Fitting an antibody to a NO VEIN domain protein

A surface that mixes opposite charges, polar groups and hydrophobic side chains is awkward to bind, because covering one kind of chemistry can mean burying another. This site on an actinomycete Protein NO VEIN C-terminal domain-containing protein posed that problem for a series of antibody Fv variants. All structures and binding effects described here were computed rather than measured.

Target sequence: MPEIVSNRAVEQAAIEYVIAREREEGRLARDTRGTGAAADVDSPPRTIEVKAYGRSARGTDLWLEVRQIEEARRNPDFYIYVVENVRQGSPELFTLKVLGGQRLVHLIQRAKEQRYYTVPWPVADYDAG

Starting antibody: VH: QVQLVQSGAEVKKPGASVKVSCKASGYTFTLYAMHWVRQAPGQGLEWMGYIFTLNGGAKYHQNFKDRVTMTRDTSISTAYMELSRLRSDDTAVYYCARSLHELTDSDAMGYWGQGTTVTVSS VL: DIVMSQSPSSLSASVGDRVTITCKSSQSLHLFEQNKNMLAWYQQKPGKSPKLLIYWADTLQSGVPDRFSGSGSGTDFTLTISSLQPEDFATYYCQQSRDGYTFGQGTKLEIK

Predicted structure:
Amino acid sequence: MPEIVSNRAVEQAAIEYVIAREREEGRLARDTRGTGAAADVDSPPRTIEVKAYGRSARGTDLWLEVRQIEEARRNPDFYIYVVENVRQGSPELFTLKVLGGQRLVHLIQRAKEQRYYTVPWPVADYDAG
Amino acid sequence: QVQLVQSGAEVKKPGASVKVSCKASGYTFTLYAMHWVRQAPGQGLEWMGYIFTLNGGAKYHQNFKDRVTMTRDTSISTAYMELSRLRSDDTAVYYCARSLHELTDSDAMGYWGQGTTVTVSS
Amino acid sequence: DIVMSQSPSSLSASVGDRVTITCKSSQSLHLFEQNKNMLAWYQQKPGKSPKLLIYWADTLQSGVPDRFSGSGSGTDFTLTISSLQPEDFATYYCQQSRDGYTFGQGTKLEIK
Repeated sequence: MPEIVSNRAVEQAAIEYVIAREREEGRLARDTRGTGAAADVDSPPRTIEVKAYGRSARGTDLWLEVRQIEEARRNPDFYIYVVENVRQGSPELFTLKVLGGQRLVHLIQRAKEQRYYTVPWPVADYDAG
Repeated sequence: QVQLVQSGAEVKKPGASVKVSCKASGYTFTLYAMHWVRQAPGQGLEWMGYIFTLNGGAKYHQNFKDRVTMTRDTSISTAYMELSRLRSDDTAVYYCARSLHELTDSDAMGYWGQGTTVTVSS
Repeated sequence: DIVMSQSPSSLSASVGDRVTITCKSSQSLHLFEQNKNMLAWYQQKPGKSPKLLIYWADTLQSGVPDRFSGSGSGTDFTLTISSLQPEDFATYYCQQSRDGYTFGQGTKLEIK
């Protein structure tokens, strides 16, 4: 199970960084979280899901939701941007890996599906034990 | 020893379709994009599109989007380009070309077929 | 489309000459993902398929003589032939792959 490294501040910093980088590349990027959009950033023609890591993701598995795998297969303009070293606090120290297109399609050929259950644990049941 | 061998010359009438084949050998077919580029007599090179042979996903230049279809058969390492509703200005040599590097959407074209002459006349 | 403009359209030169051909793009060709300028140069002789010479603006393709070199970044690129040989008389094309694919219109290099 991967370490959960994202929180609100880390995620916000990564999104801002991606938008700035996209604008440097000449694309009109905007934050689409909370708008009903399928991805975190819209940067035409790219649709971008952002994965933020406080430290390096090197040597760890990339965790994708089933919806993200499906989007990668059907949408040639779907991208996954991995922003690393976010807990360093300075955007100058962030690193960015861009996954999309043919490389992403090939990479996900070896995806391994993981299944888990969530079990509600009401306070009444917790307190009774 | 990368080799791309294309089907033979075609003569067509306006309104018909043509399907050109490109048989690849000497490399892993599914790891590279296959481009199609044409050249009218006395003119420059015009990019038509590419297909990523692993999943069959294709991208077309907008000038051809309504009339071109790119496909492949991975069992025989062959790519195809079909152009429909032919006009006299579709007379050209049509080339297949493999991307230089694997698994990239942005690349040079490192290896080229010999070309297929398509002539469209009444 | 990113527009690619080559100059000159044609050029006459003698064996042994140093030749330069330029290619200008309407947008920067630098691609962040590869950290390269996505520009290639091709040589084409009459009746033959194009042959890749240079990729990533300045990287020589295997088997291409080192009298060919490429330079430039951003929007301005140059192909140089340091000492022209008889087999170098051909048409030369630049090609971008930063956003879609576009060829320049070509430069015909003729013997003087």

Numbering runs sequentially along each chain. Each design was built on, and compared with, the current lead, initially the starting antibody.

The first design was heavy-chain L103Q + light-chain F32Q. The leucine had rested on target H106, and the phenylalanine on target R21, E25, L96 and V98. Computationally, this binder compared very unfavorably with the current lead. No reliable pose emerged, so the loss of hydrophobic packing was only a plausible cause.

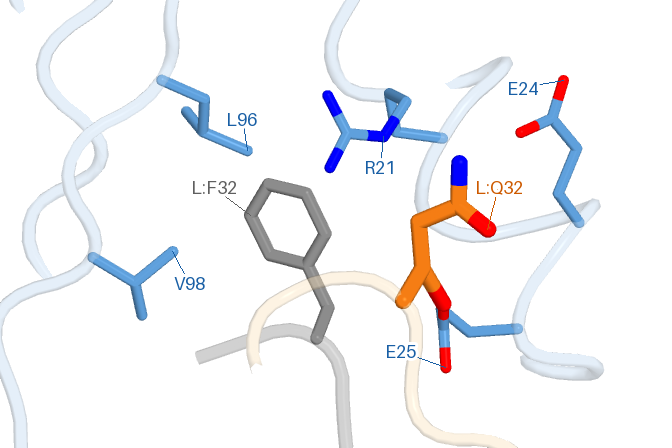
Light-chain F32Q, with the old side chain gray, the new one orange, and target R21, E24, E25, L96 and V98 blue. Throughout, dashed lines are the polar contacts of just the one model drawn; the text follows the consensus of the predictions, so the two can differ.

Heavy-chain T104A + S106H altered CDR-H3, where the threonine's backbone had hydrogen-bonded to target Q102 and the serine had no steady partner. Predicted affinity came out ahead, making this the current lead. The alanine lost the backbone bond, but the histidine hydrogen-bonded to target R46, perhaps because it could reach farther than serine.

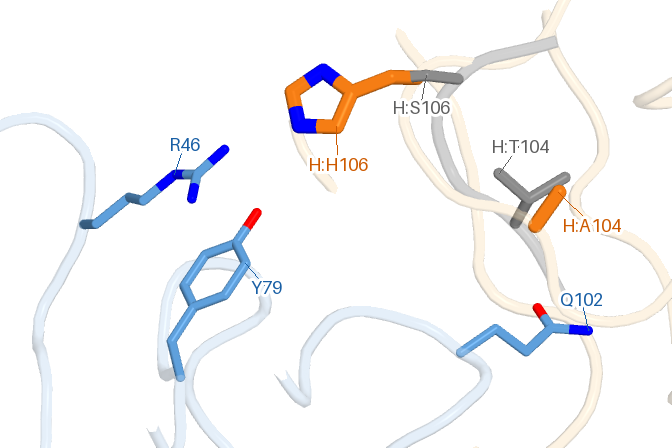
Heavy-chain T104A + S106H with target R46, Y79 and Q102.

Heavy-chain F52L + T53Q changed CDR-H2. The phenylalanine had covered target P76, G101, Q102 and V105, while the threonine's backbone bonded to Q102. The prediction was a much worse binder. Leucine reached only target Q102, and glutamine held no contact, suggesting that a shorter, branched side chain could not span the patch.

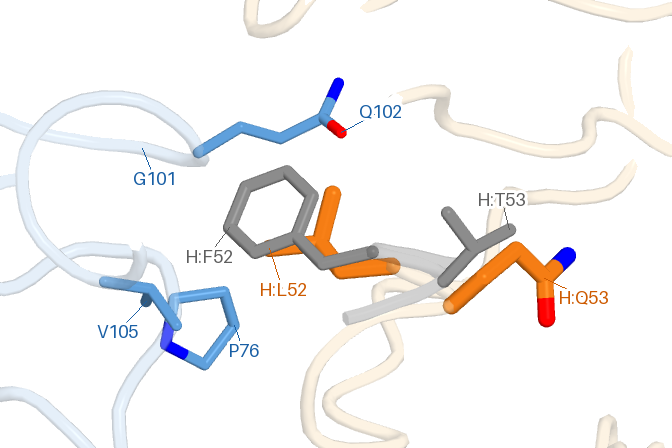
Heavy-chain F52L + T53Q with target P76, G101, Q102 and V105.

Heavy-chain F52T + light-chain L31Y replaced the same phenylalanine and a leucine that had grazed target E25, R27 and R46. With both in place, the antibody was predicted to bind far more loosely. It could not be placed with confidence, though threonine was plausibly too small to stand in for the ring.

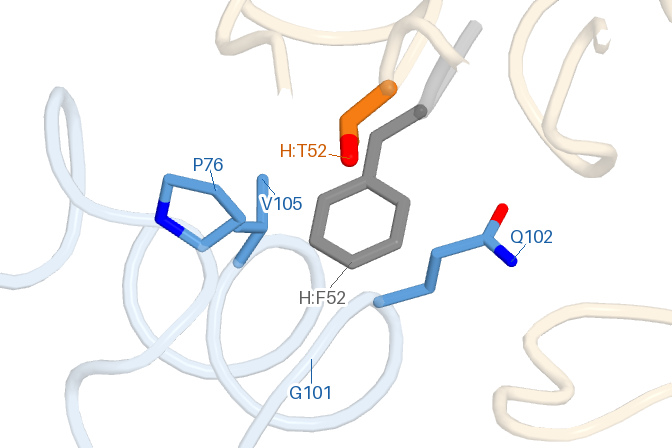
Heavy-chain F52T with target P76, G101, Q102 and V105.

Heavy-chain F52Y + K59L added a hydroxyl to that ring and removed a lysine that had touched target P76 and formed a salt bridge with target D77. Modelled binding compared very poorly with the current lead. Tyrosine bonded to the backbone of target Q102 but left P76 and G101, while leucine kept only P76. Either the altered packing or the missing charge pair could have been responsible.

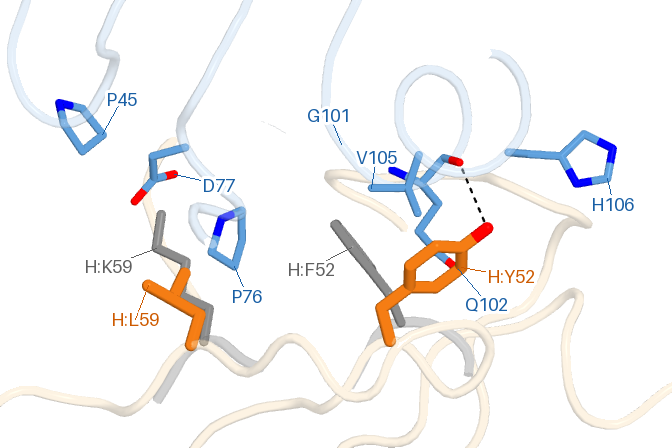
Heavy-chain F52Y + K59L with target P76, D77, G101, Q102 and V105.

In heavy-chain T30L + light-chain R98D, the old threonine had made a backbone bond to target Q102, and the arginine had held target E25 through a salt bridge and a hydrogen bond. Computed affinity fell far behind. Neither new residue kept a steady contact, and aspartate was probably a poor match for the negative glutamate.

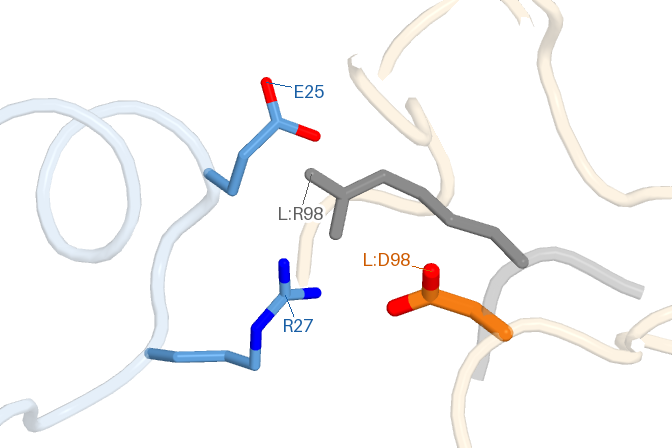
Light-chain R98D with target E25 and R27.

Heavy-chain G57A + light-chain D99N replaced a CDR-H2 glycine without a stable contact and a CDR-L3 aspartate that had skimmed target P45. The prediction was a better binder, which became the current lead. Alanine brushed target R73, R74 and P76, asparagine settled against target P45, and heavy-chain H106 gained a hydrogen bond to target Y79. A neutral amide may have been easier to pack against proline than a charged group.

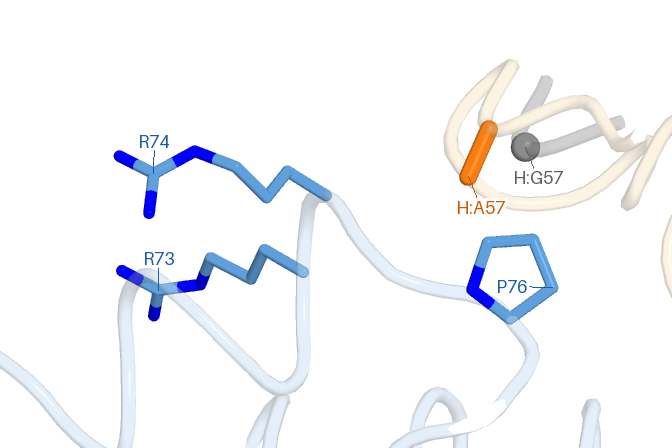
Heavy-chain G57A with target R73, R74 and P76.

Heavy-chain A33T + F52M changed an alanine at the fringe of target Q102 and the ring covering target P76, G101, Q102 and V105. The antibody was predicted to bind about as before, so the current lead stayed. Threonine remained marginal, while methionine preserved the ring's contacts. Its long, flexible side chain apparently covered what leucine and tyrosine had not.

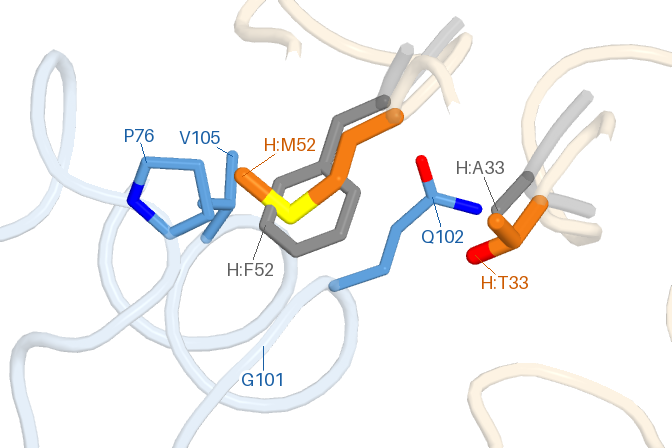
Heavy-chain A33T + F52M with target P76, G101, Q102 and V105.

Heavy-chain A58S + light-chain R98K replaced an alanine lightly touching target P76 and the arginine paired with target E25. Computationally, it bound comparably to the current lead and was not carried forward. Serine stayed peripheral, and lysine kept both the salt bridge and the bond to the glutamate's backbone. Positive charge seemed to matter more than arginine's particular shape.

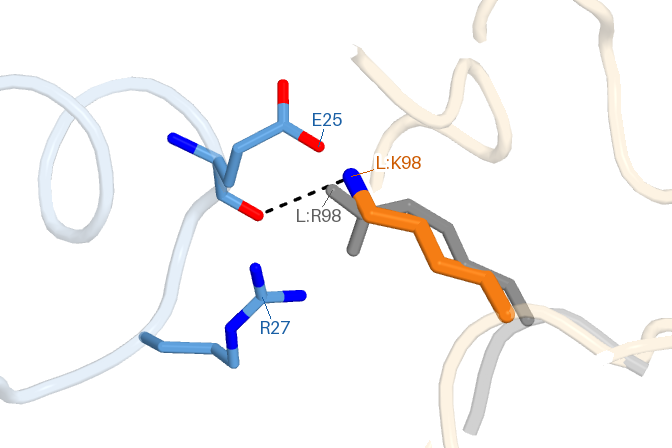
Light-chain R98K with target E25 and R27.

Light-chain L31F + F32T altered CDR-L1, where the leucine had grazed target E25, R27 and R46 and the phenylalanine had lain against target R21, E25 and L96. Predicted affinity came out far behind. The new phenylalanine made only glancing contact, and threonine added a hydrogen bond to target E25 but lost the packing. A ring one position away apparently could not make up for the original.

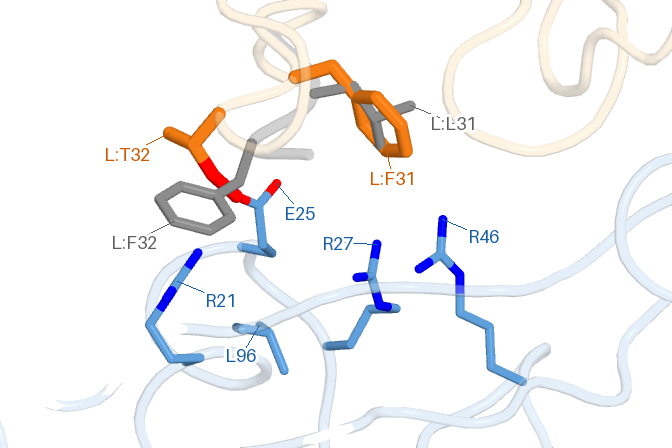
Light-chain L31F + F32T with target R21, E25, R27, R46 and L96.

Heavy-chain F52M + L54E revisited the CDR-H2 ring and replaced a leucine lying along a target helix at V105, H106 and Q109. The prediction was essentially no change in binding, and the current lead stood. Methionine again kept the ring's contacts. Glutamate retained the leucine's packing and hydrogen-bonded to target H106, a gain perhaps offset by the cost of partly burying a charge.

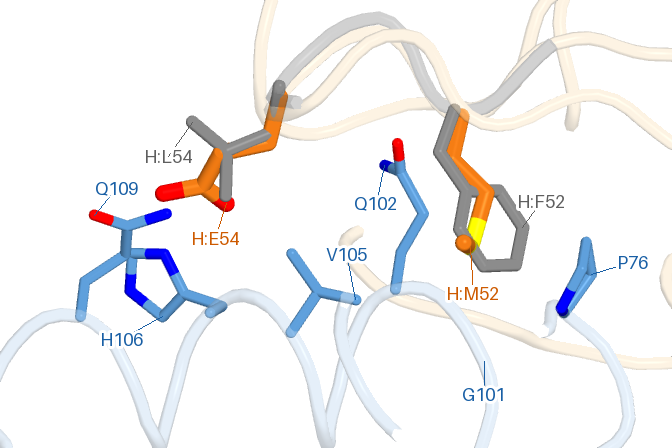
Heavy-chain F52M + L54E with target P76, Q102, V105, H106 and Q109.

Heavy-chain A33F + light-chain H30F replaced residues that had only just reached target Q102 and E25, respectively. With these rings installed, modelled binding was far looser. There was no dependable pose to explain why, although phenylalanine may have crowded a space that accepted alanine and threonine.

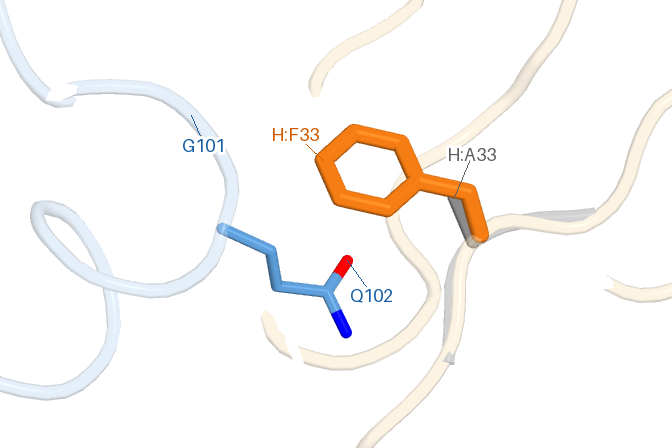
Heavy-chain A33F, laid onto the earlier design's pose, with target G101 and Q102.

Heavy-chain T30Q + light-chain E33K changed the threonine whose backbone bonded to target Q102 and a glutamate that had paired with target R46 and touched V98. Computationally, this binder fared much worse than the current lead. Glutamine kept the backbone bond, whereas lysine lost both glutamate contacts and bonded through its backbone to target E25. Reversing the charge beside an arginine was the likelier cause.

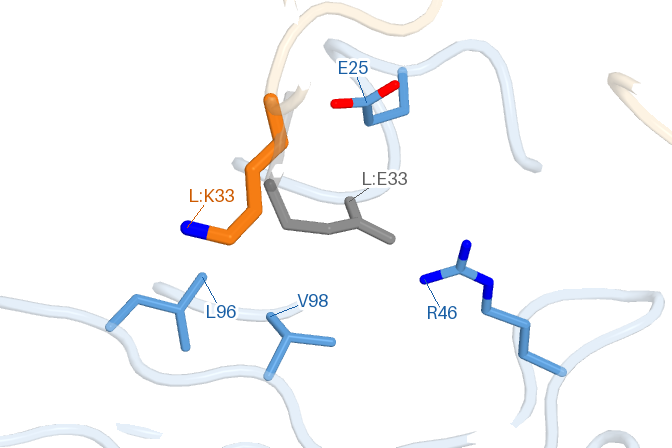
Light-chain E33K with target E25, R46, L96 and V98.

Heavy-chain Y50E + light-chain R98L removed a tyrosine resting on target P76 and the arginine holding target E25. Predicted affinity came out behind. Neither replacement found a steady partner, consistent with glutamate being a poor cover for proline and leucine being unable to form a salt bridge.

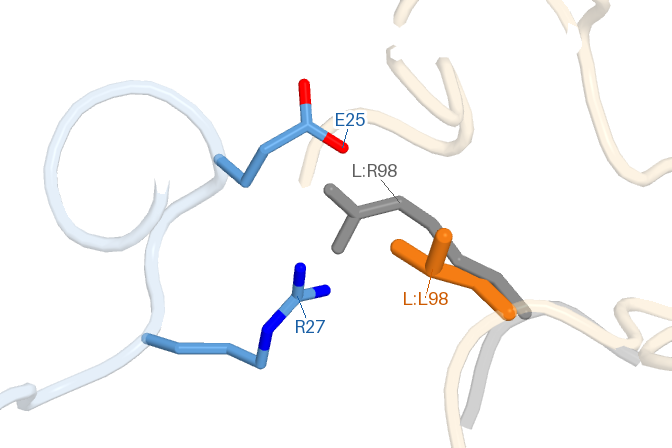
Light-chain R98L with target E25 and R27.

Heavy-chain L31E + A33T altered CDR-H1, where both old residues had brushed target Q102 and the leucine also target H106. The prediction was a better binder, and it became the current lead. The new residues still made only faint contact, which did not explain the gain. Nearby, the backbones of heavy-chain Y32 and L54 bonded to target Q102 in place of heavy-chain T30, and heavy-chain A57 settled onto target P76, so the loops may have seated better.

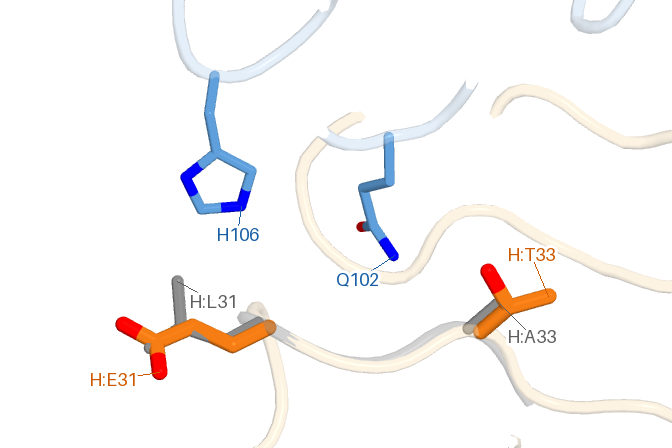
Heavy-chain L31E + A33T with target Q102 and H106.

Heavy-chain Y32T + T53H replaced residues whose backbones bonded to target Q102, with the old threonine also bonding through its side chain. This antibody was predicted to bind more loosely. The backbone bonds survived but the side-chain bond did not, suggesting that the small hydroxyl suited this spot better than histidine did.

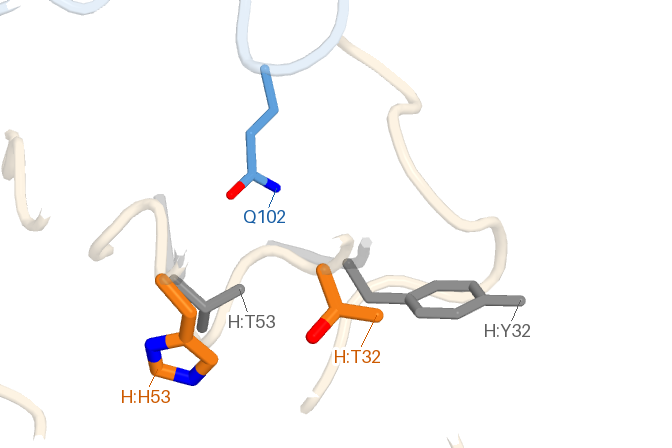
Heavy-chain Y32T + T53H with target Q102.

The best design overall carried heavy-chain L31E + A33T + G57A + T104A + S106H and light-chain D99N. It had a confidently modelled interface and was predicted to bind far better than the starting antibody.

Final antibody: VH: QVQLVQSGAEVKKPGASVKVSCKASGYTFTEYTMHWVRQAPGQGLEWMGYIFTLNGAAKYHQNFKDRVTMTRDTSISTAYMELSRLRSDDTAVYYCARSLHELADHDAMGYWGQGTTVTVSS VL: DIVMSQSPSSLSASVGDRVTITCKSSQSLHLFEQNKNMLAWYQQKPGKSPKLLIYWADTLQSGVPDRFSGSGSGTDFTLTISSLQPEDFATYYCQQSRNGYTFGQGTKLEIK

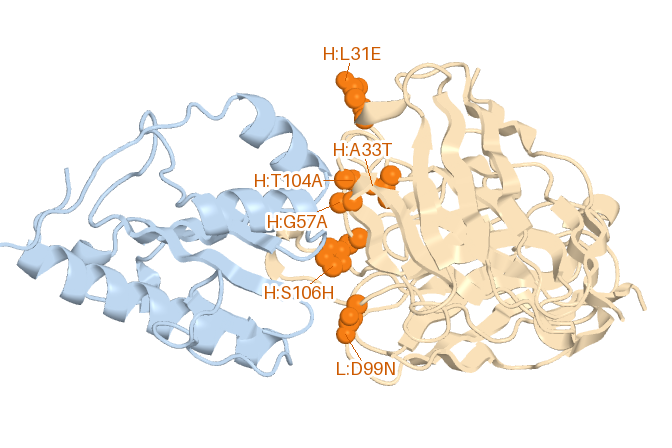
The final complex, with the target pale blue, the antibody pale orange, and side chains that differ from the start as orange spheres.

For this target, the predictions favored broad hydrophobic contacts supported by matched charges. That meant phenylalanine or methionine at heavy-chain 52, spanning target P76 and V105, and phenylalanine at light-chain 32, against target R21 and E25. The favored charges were lysine at heavy-chain 59 for target D77, glutamate at light-chain 33 for target R46, and arginine or lysine at light-chain 98 for target E25. Around these, the best design had histidine at heavy-chain 106 bonding to target R46 and Y79, alanine at heavy-chain 57 and asparagine at light-chain 99 against target prolines, and heavy-chain backbone bonds to target Q102.

The predictions disfavored shrinking the two phenylalanines to short polar residues, removing or reversing the paired charges, putting a ring at heavy-chain 33, and enlarging heavy-chain T53. Because replacements came in pairs, each single-position preference remained an inference.